Substitutions in an antibody Fv against a stress responsive A/B barrel domain protein

The target is a stress responsive A/B barrel domain protein from Actinomycetes: MNESQFMHVVAFTLKPGVSREDPRAQAAATITSGHPAAIPEIATWYCGWDITHRPDSADFLLVSTFDTAADCETFQSHPEHQRGKEAWRQIATWMVADILPCGGEHS

The starting Fv, numbered sequentially along its heavy (H:) and light (L:) chains, is: VH: QVQLVQSGAEVKKPGASVKVSCKAFGYSLTKRELHWVRQAPGQGLEWVGWINPALGIANYAQKFQGRVTMTRDTSISTAYMELSRLRSDDTAVYYCARDLRAFSGLDIWGQGTMVTVSS VL: DIQMTQSPSSVSASVGDRVTIACRASESTNLPANWYQQRPGKAPQLLIYANSNLHSGVPSRFSGSGSGTDFTLTINSLQPEDFATYYCQQASTNGVTFGGGTKLEIK

Co-folded model of the target and the binder:
Amino acid sequence: MNESQFMHVVAFTLKPGVSREDPRAQAAATITSGHPAAIPEIATWYCGWDITHRPDSADFLLVSTFDTAADCETFQSHPEHQRGKEAWRQIATWMVADILPCGGEHS
Amino acid sequence: QVQLVQSGAEVKKPGASVKVSCKAFGYSLTKRELHWVRQAPGQGLEWVGWINPALGIANYAQKFQGRVTMTRDTSISTAYMELSRLRSDDTAVYYCARDLRAFSGLDIWGQGTMVTVSS
Amino acid sequence: DIQMTQSPSSVSASVGDRVTIACRASESTNLPANWYQQRPGKAPQLLIYANSNLHSGVPSRFSGSGSGTDFTLTINSLQPEDFATYYCQQASTNGVTFGGGTKLEIK
């Protein structure tokens, strides 16, 4: 049995003409930040706005973990998650990576 | 059994730092968020911060921002909280506690570490 | 930050009594409340999670209710071992807030 966590990472990039201060961007981030309260399959959840504003920076990052791939699939189809995706779709594009994290720190 | 075991009591002078350890048994440290909560003598519970042990990324209560660092060593299933520039009102019992699932309640608590700051 | 106001700060009651402890959040976050019991000299223990769910091993005389900004913990048929301090709590990705505590004294 695989003992590693399933890690789901999303990097959002706002569309041209949309700023992080746009009420739609703030609303989308708020919905995403609220997912753990509604979606019990989520084991850990971290998200936030980029702080460096480099030309190749994304705008908003989500890092989440699940105990199993099946938990992540349930999360993907959850109505609250779909609501978040709809909010982001209006104002952003995104990239997804699903990984098994490397081991811990070297000693 | 799932448990969290903390390092022993510390006595420190004002201006020093303290580093408290919290070792996880019975579960993989990286599977759940870990919180640090303190309690001054005769007072209530005060949240210090939390760490995502898989990523090593932490969030701190505003009151402690700039003075606290939370880290972990996943190879020995141990998390750490370091508090710097200690003052007498930092005297408290410091607990580590596991989050049941993403902010769903702290289901397993360490036994607590008394940190006394006195001249 | 969300503030949690807990009342009463202390209560004295007899064995067999019903006790209700209230907790009010300073604003609605759609986040559930959790409840903890702390016996003297011991670490806190989770009693209720997600407003109303009993944690494993918690006697059925404990119950939780509420939503939005108003949450309650009820202890039916108070027992001598229920002498303790009780804390409410809400958590989000932005932080965790505990209520100020309610000290329950028997007799």

Every structure and outcome here is computed, and none has been measured.

Does H:E33F, in CDR-H1, make the Fv bind more tightly or more loosely than the starting design? Far more loosely, the prediction says. H:E33 rests against T44 of the target (whose residues carry no prefix) and hydrogen bonds to the backbone of W45. Phenylalanine is bulkier and cannot make that bond, which may be the trouble, though the mutant has no reliable modelled pose to confirm it. The starting design remains the running best.

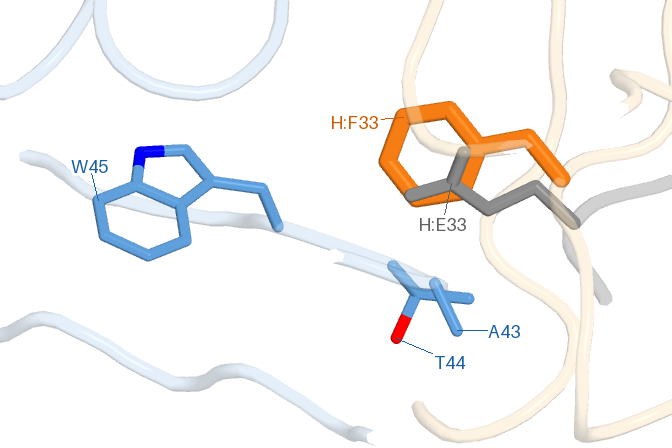
H:E33F beside target A43, T44 and W45, with the old side chain in gray, the new one in orange and target residues in blue. Here and below, any dashes link polar atoms that lie close in one sampled model; only those that persist from model to model count as bonds in the text.

Suppose H:R101F is introduced into CDR-H3. What happens to binding? It is predicted to weaken sharply. H:R101 lies against P40 in a target loop, and with phenylalanine there the complex cannot be placed with confidence. A rigid ring may be a poor substitute for a flexible, positive side chain near the acidic E41, D67 and D71.

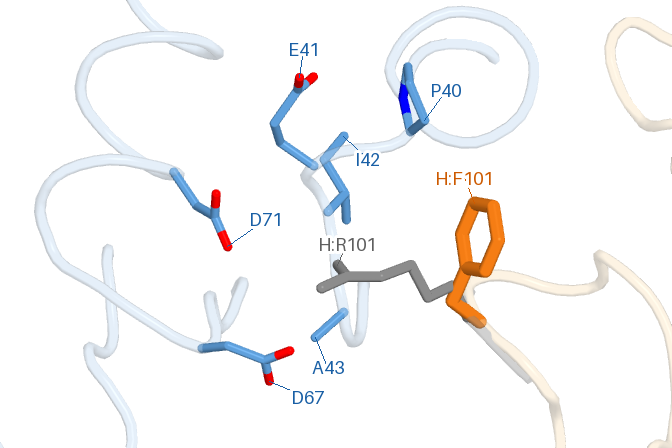
H:R101F laid onto the earlier design's pose, with target P40, E41, I42, A43, D67 and D71.

Does H:K31N, in CDR-H1, enhance binding? No, it reduces predicted binding. The lysine leans on target Q5, and asparagine may be too short to do the same. The mutant's pose is uncertain, however, so this is only a guess.

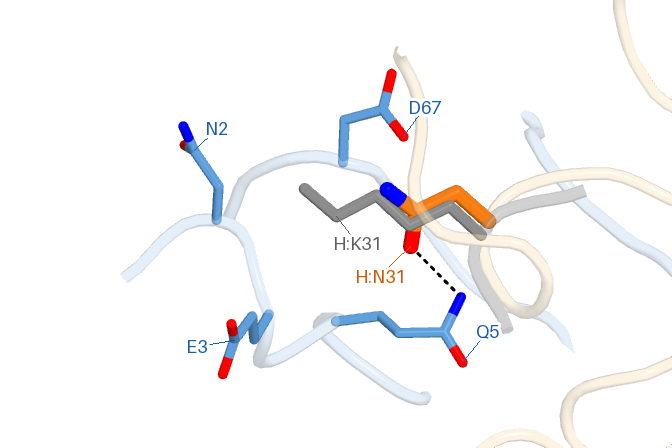
H:K31N with target N2, E3, Q5 and D67.

True or false: H:R32Q, in CDR-H1, favors binding relative to the running best. False; it is predicted to disfavor binding strongly. H:R32 forms a salt bridge with D67 in a target loop. Glutamine is polar but neutral, so the lost charge pairing is the likely cause, although no dependable pose emerges for the mutant.

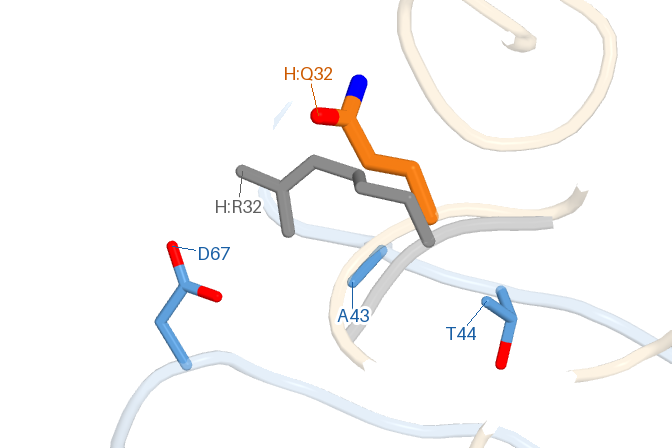
H:R32Q with target A43, T44 and D67.

Does H:E33Y give better affinity than the running best has? No, its predicted affinity is poorer. Tyrosine has a hydroxyl that can hydrogen bond, but at the far end of a large ring it probably cannot meet the W45 backbone as glutamate does. Where the ring settles is unresolved.

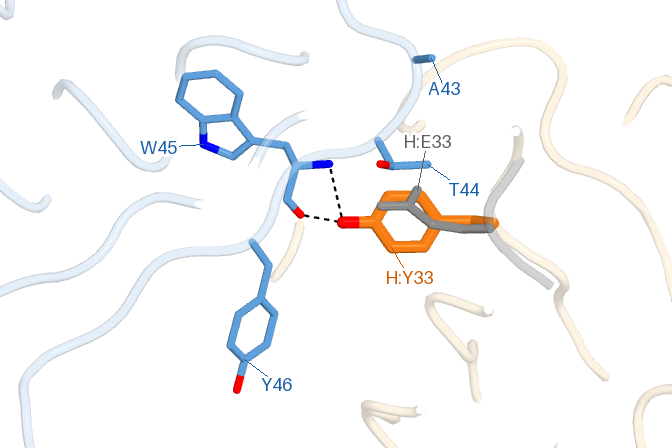
H:E33Y with target A43, T44, W45 and Y46.

Can you tell whether the H:R32H mutant binds more tightly or more loosely? Much more loosely, by prediction, and without a trustworthy pose. Histidine is shorter than arginine and mostly uncharged at neutral pH. Together with the glutamine result, this suggests that target D67 needs a partner with both reach and positive charge.

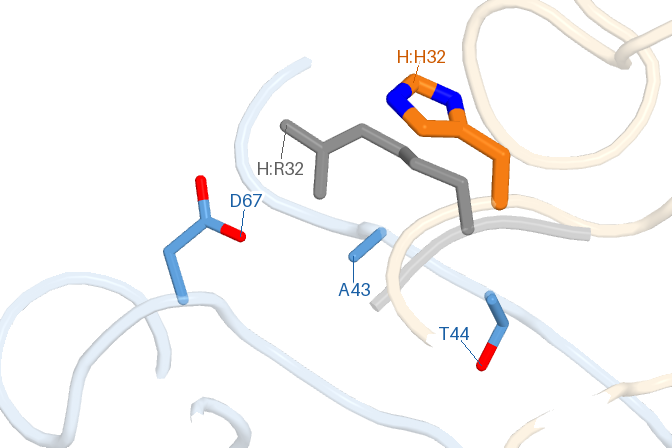
H:R32H with target A43, T44 and D67.

Suppose we put H:A54L into CDR-H2. What becomes of binding? It is predicted to improve, and this mutant becomes the running best. Alanine only grazes target Q5 and M7, whereas leucine packs against M7 and P101. The longer hydrophobic side chain appears to cover nonpolar surface that a methyl group can hardly reach.

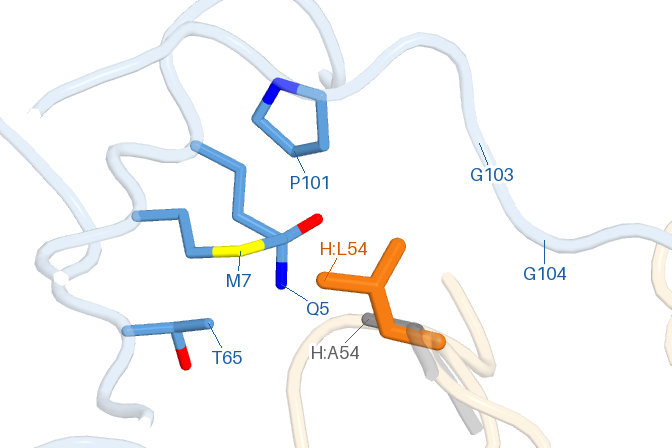
H:A54L with target Q5, M7, T65, P101, G103 and G104.

Does adding H:A102S, in CDR-H3, enhance binding? No, computed binding falls. The alanine sits against target P36 and T44, and its backbone hydrogen bonds to the backbone of A43. Serine keeps that bond and the P36 contact but loses T44. Elsewhere, H:L55 gains Y46 while H:L54 loses P101. A hydroxyl is costly to bury without a partner, which may be why this close fit prefers alanine.

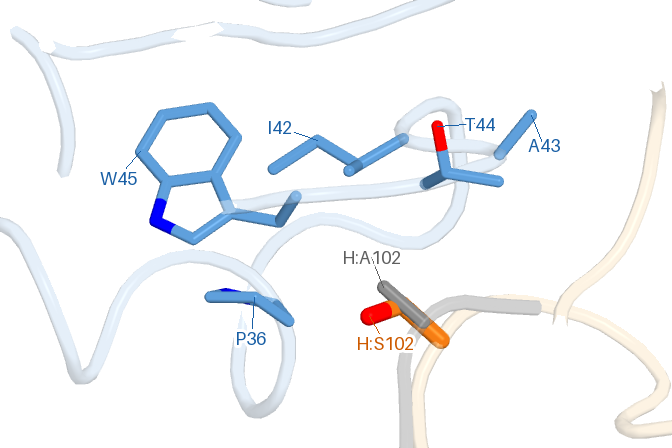
H:A102S with target P36, I42, A43, T44 and W45.

True or false: H:I57V, in CDR-H2, favors binding. True, according to the prediction, and it joins H:A54L in the running best. Isoleucine and valine both contact target Y46, but with valine the nearby H:L55 reaches that ring too. Trimming one carbon may let the loop settle differently, though the contacts offer only a thin explanation.

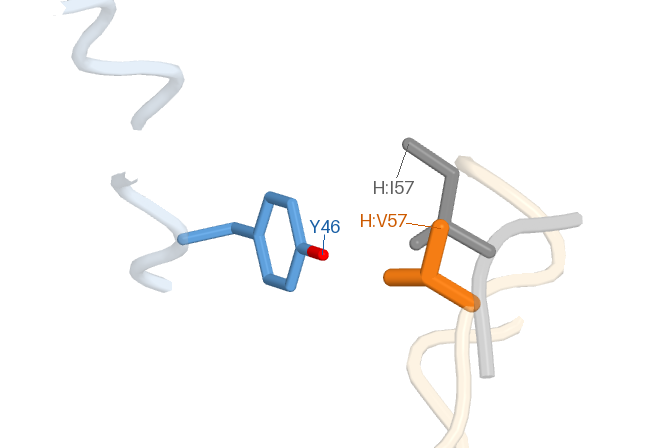
H:I57V with target Y46.

Does H:K31Y give the Fv better affinity? No, far poorer affinity is predicted. Tyrosine keeps the contact that lysine makes with target Q5 and even adds a hydrogen bond to the backbone of E3, so the contacts do not explain the loss. Both tyrosine and asparagine remove a positive charge near the acidic E3 and D67, which is one possible common cause.

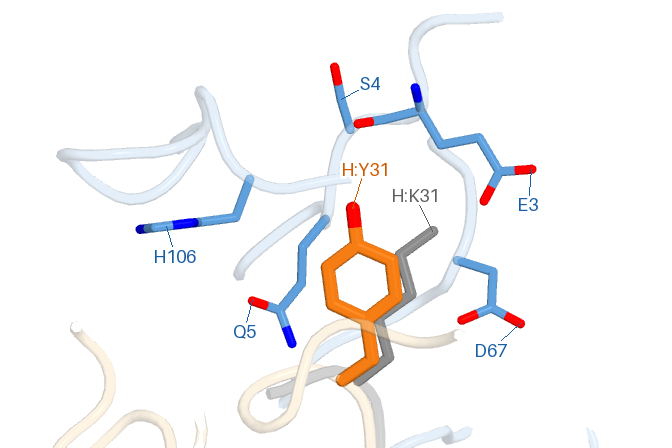
H:K31Y with target E3, S4, Q5, D67 and H106.

Would you expect H:L55I, in CDR-H2, to tighten binding or loosen it? Neither; the mutant is predicted to bind about as well, and leucine stays. Both isomers lie against Y46 and V63 on the target's strands. This patch seems to accept a hydrophobic side chain of that size with either branching.

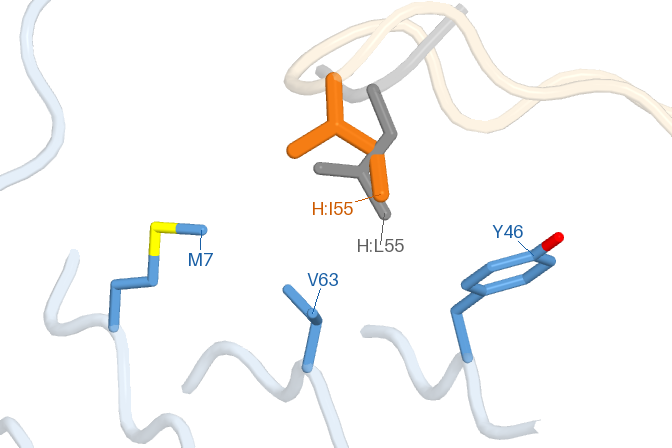
H:L55I with target M7, Y46 and V63.

Suppose H:L54Y is introduced. How does binding respond? It weakens in the prediction. Tyrosine retains leucine's contacts with target M7 and P101 and extends to Q5 and H106, so touching more residues does not guarantee a better fit. With alanine and tyrosine both behind leucine, the site seems to suit a medium-sized nonpolar side chain.

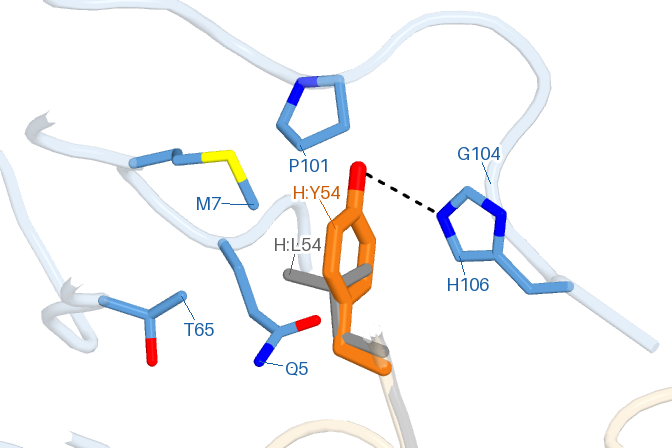
H:L54Y with target Q5, M7, T65, P101, G104 and H106.

Is binding enhanced by H:T30D, in CDR-H1? No, predicted binding is greatly reduced. Threonine hydrogen bonds to target Q5 through both its backbone and its side chain, and aspartate keeps only the backbone bond. Losing the hydroxyl probably matters, and a negative charge near target E3 may add to the cost.

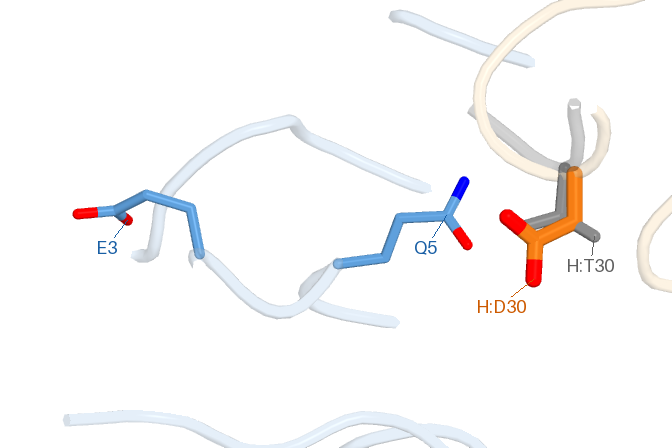
H:T30D with target E3 and Q5.

True or false: H:E33F favors binding now that the running best carries H:A54L+H:I57V. False; it is again predicted to be far worse. This time we can inspect the pose: the ring lies against target T44 and W45, and the hydrogen bond to the W45 backbone is gone. H:L54 also loses P101, and H:A102 loses T44. L:T93 gains a bond to the backbone of target S33 and a contact with P36, apparently too little to compensate. All the results at H:E33 point to a polar bond that aromatic bulk cannot replace.

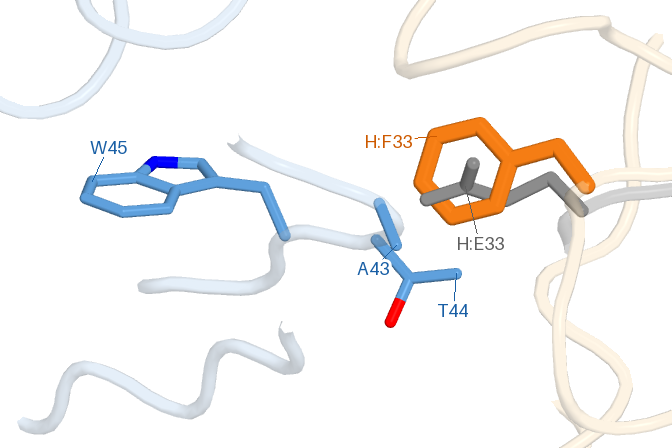
H:E33F with target A43, T44 and W45.

Does L:T93Q, in CDR-L3, give better affinity than the running best has? Yes, predicted affinity is better, and the substitution is carried forward. Threonine merely brushes target S33 and W45. Glutamine packs against Y46 and hydrogen bonds to the backbone of C47. Its extra length plausibly brings an amide within range of a strand that threonine cannot engage well.

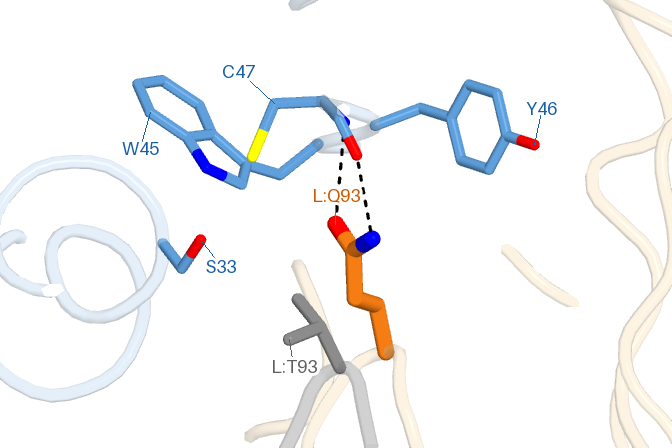
L:T93Q with target S33, W45, Y46 and C47.

With L:Q93 in place, does H:L55I make binding tighter or looser? Neither; modelled binding is about the same, and leucine is kept. Here isoleucine holds on to target V63 but gives up Y46, while H:K31 parts from Q5 and H:L54 from M7. The contacts would suggest a loss, so they do not account for this result.

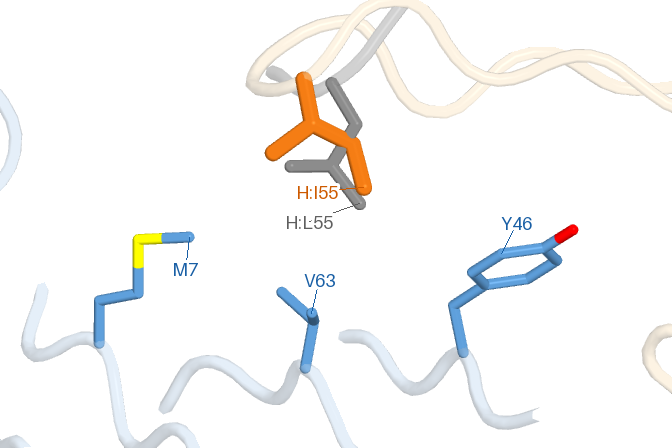
H:L55I with target M7, Y46 and V63.

Suppose L:N53K goes into CDR-L2. What happens to binding? Little change is predicted, and the running best stands. Neither asparagine nor lysine makes lasting contact with the target, which fits the indifference. Farther off, H:F103 picks up target W45 and H:K31 lets go of Q5, with no evident net effect.

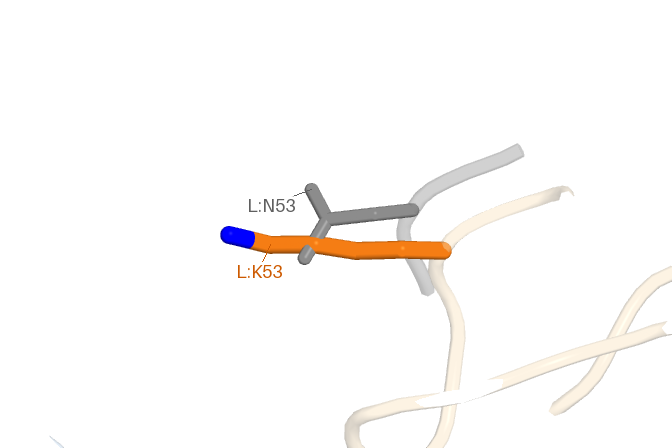
L:N53K, with no target residue close enough to be drawn.

True or false: H:V57I, which restores isoleucine, favors binding. False; predicted binding is essentially unaffected, so valine stays. Either residue contacts target Y46, though with isoleucine H:L55 loses Y46 and H:K31 loses Q5. Valine's earlier advantage does not reappear alongside L:Q93, so the preference may depend on the surrounding sequence.

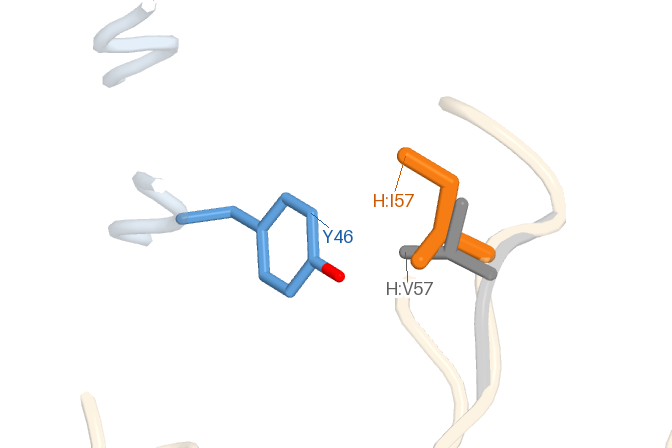
H:V57I with target Y46.

The best design overall is H:A54L+H:I57V+L:T93Q. It is predicted to bind far better than the starting design, and its interface is modelled with confidence.

Its sequence is: VH: QVQLVQSGAEVKKPGASVKVSCKAFGYSLTKRELHWVRQAPGQGLEWVGWINPLLGVANYAQKFQGRVTMTRDTSISTAYMELSRLRSDDTAVYYCARDLRAFSGLDIWGQGTMVTVSS VL: DIQMTQSPSSVSASVGDRVTIACRASESTNLPANWYQQRPGKAPQLLIYANSNLHSGVPSRFSGSGSGTDFTLTINSLQPEDFATYYCQQASQNGVTFGGGTKLEIK

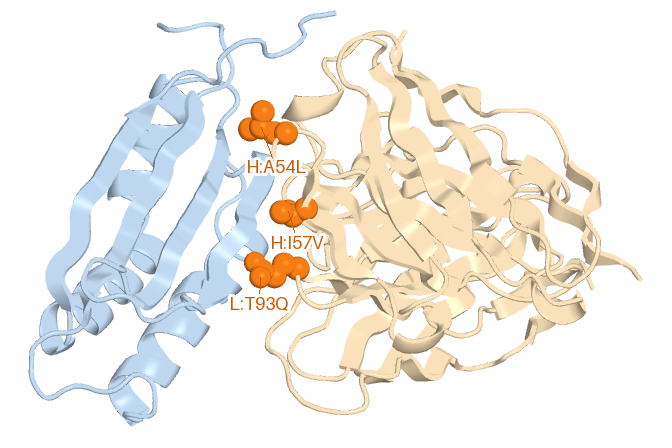
The whole final complex, with the target in pale blue, the binder in pale orange and the side chains that differ from the start as orange spheres.

What, then, does this target want from a binder? In CDR-H1, the predictions favor specific polar partners: the hydroxyl of H:T30 for target Q5, the long, positive H:R32 for D67, and the carboxylate of H:E33 for the W45 backbone. They also favor lysine at H:31, perhaps for its charge, since its contact with Q5 can lapse without apparent cost. In CDR-H3, they favor arginine at H:101, which in the best design both rests on P40 and bonds to its backbone, and the small, nonpolar H:A102, which fits among P36, I42 and T44 while pairing backbones with A43.

In CDR-H2, the predictions favor aliphatic side chains of moderate size: leucine at H:54 against M7 and P101, leucine or isoleucine at H:55 against V63, and valine or isoleucine at H:57 against Y46, which H:W50 also contacts. From the light chain, they favor glutamine at L:93, long enough to touch Y46 and bond to the C47 backbone.

They disfavor aromatic replacements at H:31, H:33, H:54 and H:101, aspartate at H:30, serine at H:102, and loss of the positive charge at H:31 or H:32. The predicted gains that are easiest to explain come from lengthening side chains that only just reach the target, while leaving the existing hydrogen bonds and salt bridge of the CDRs intact.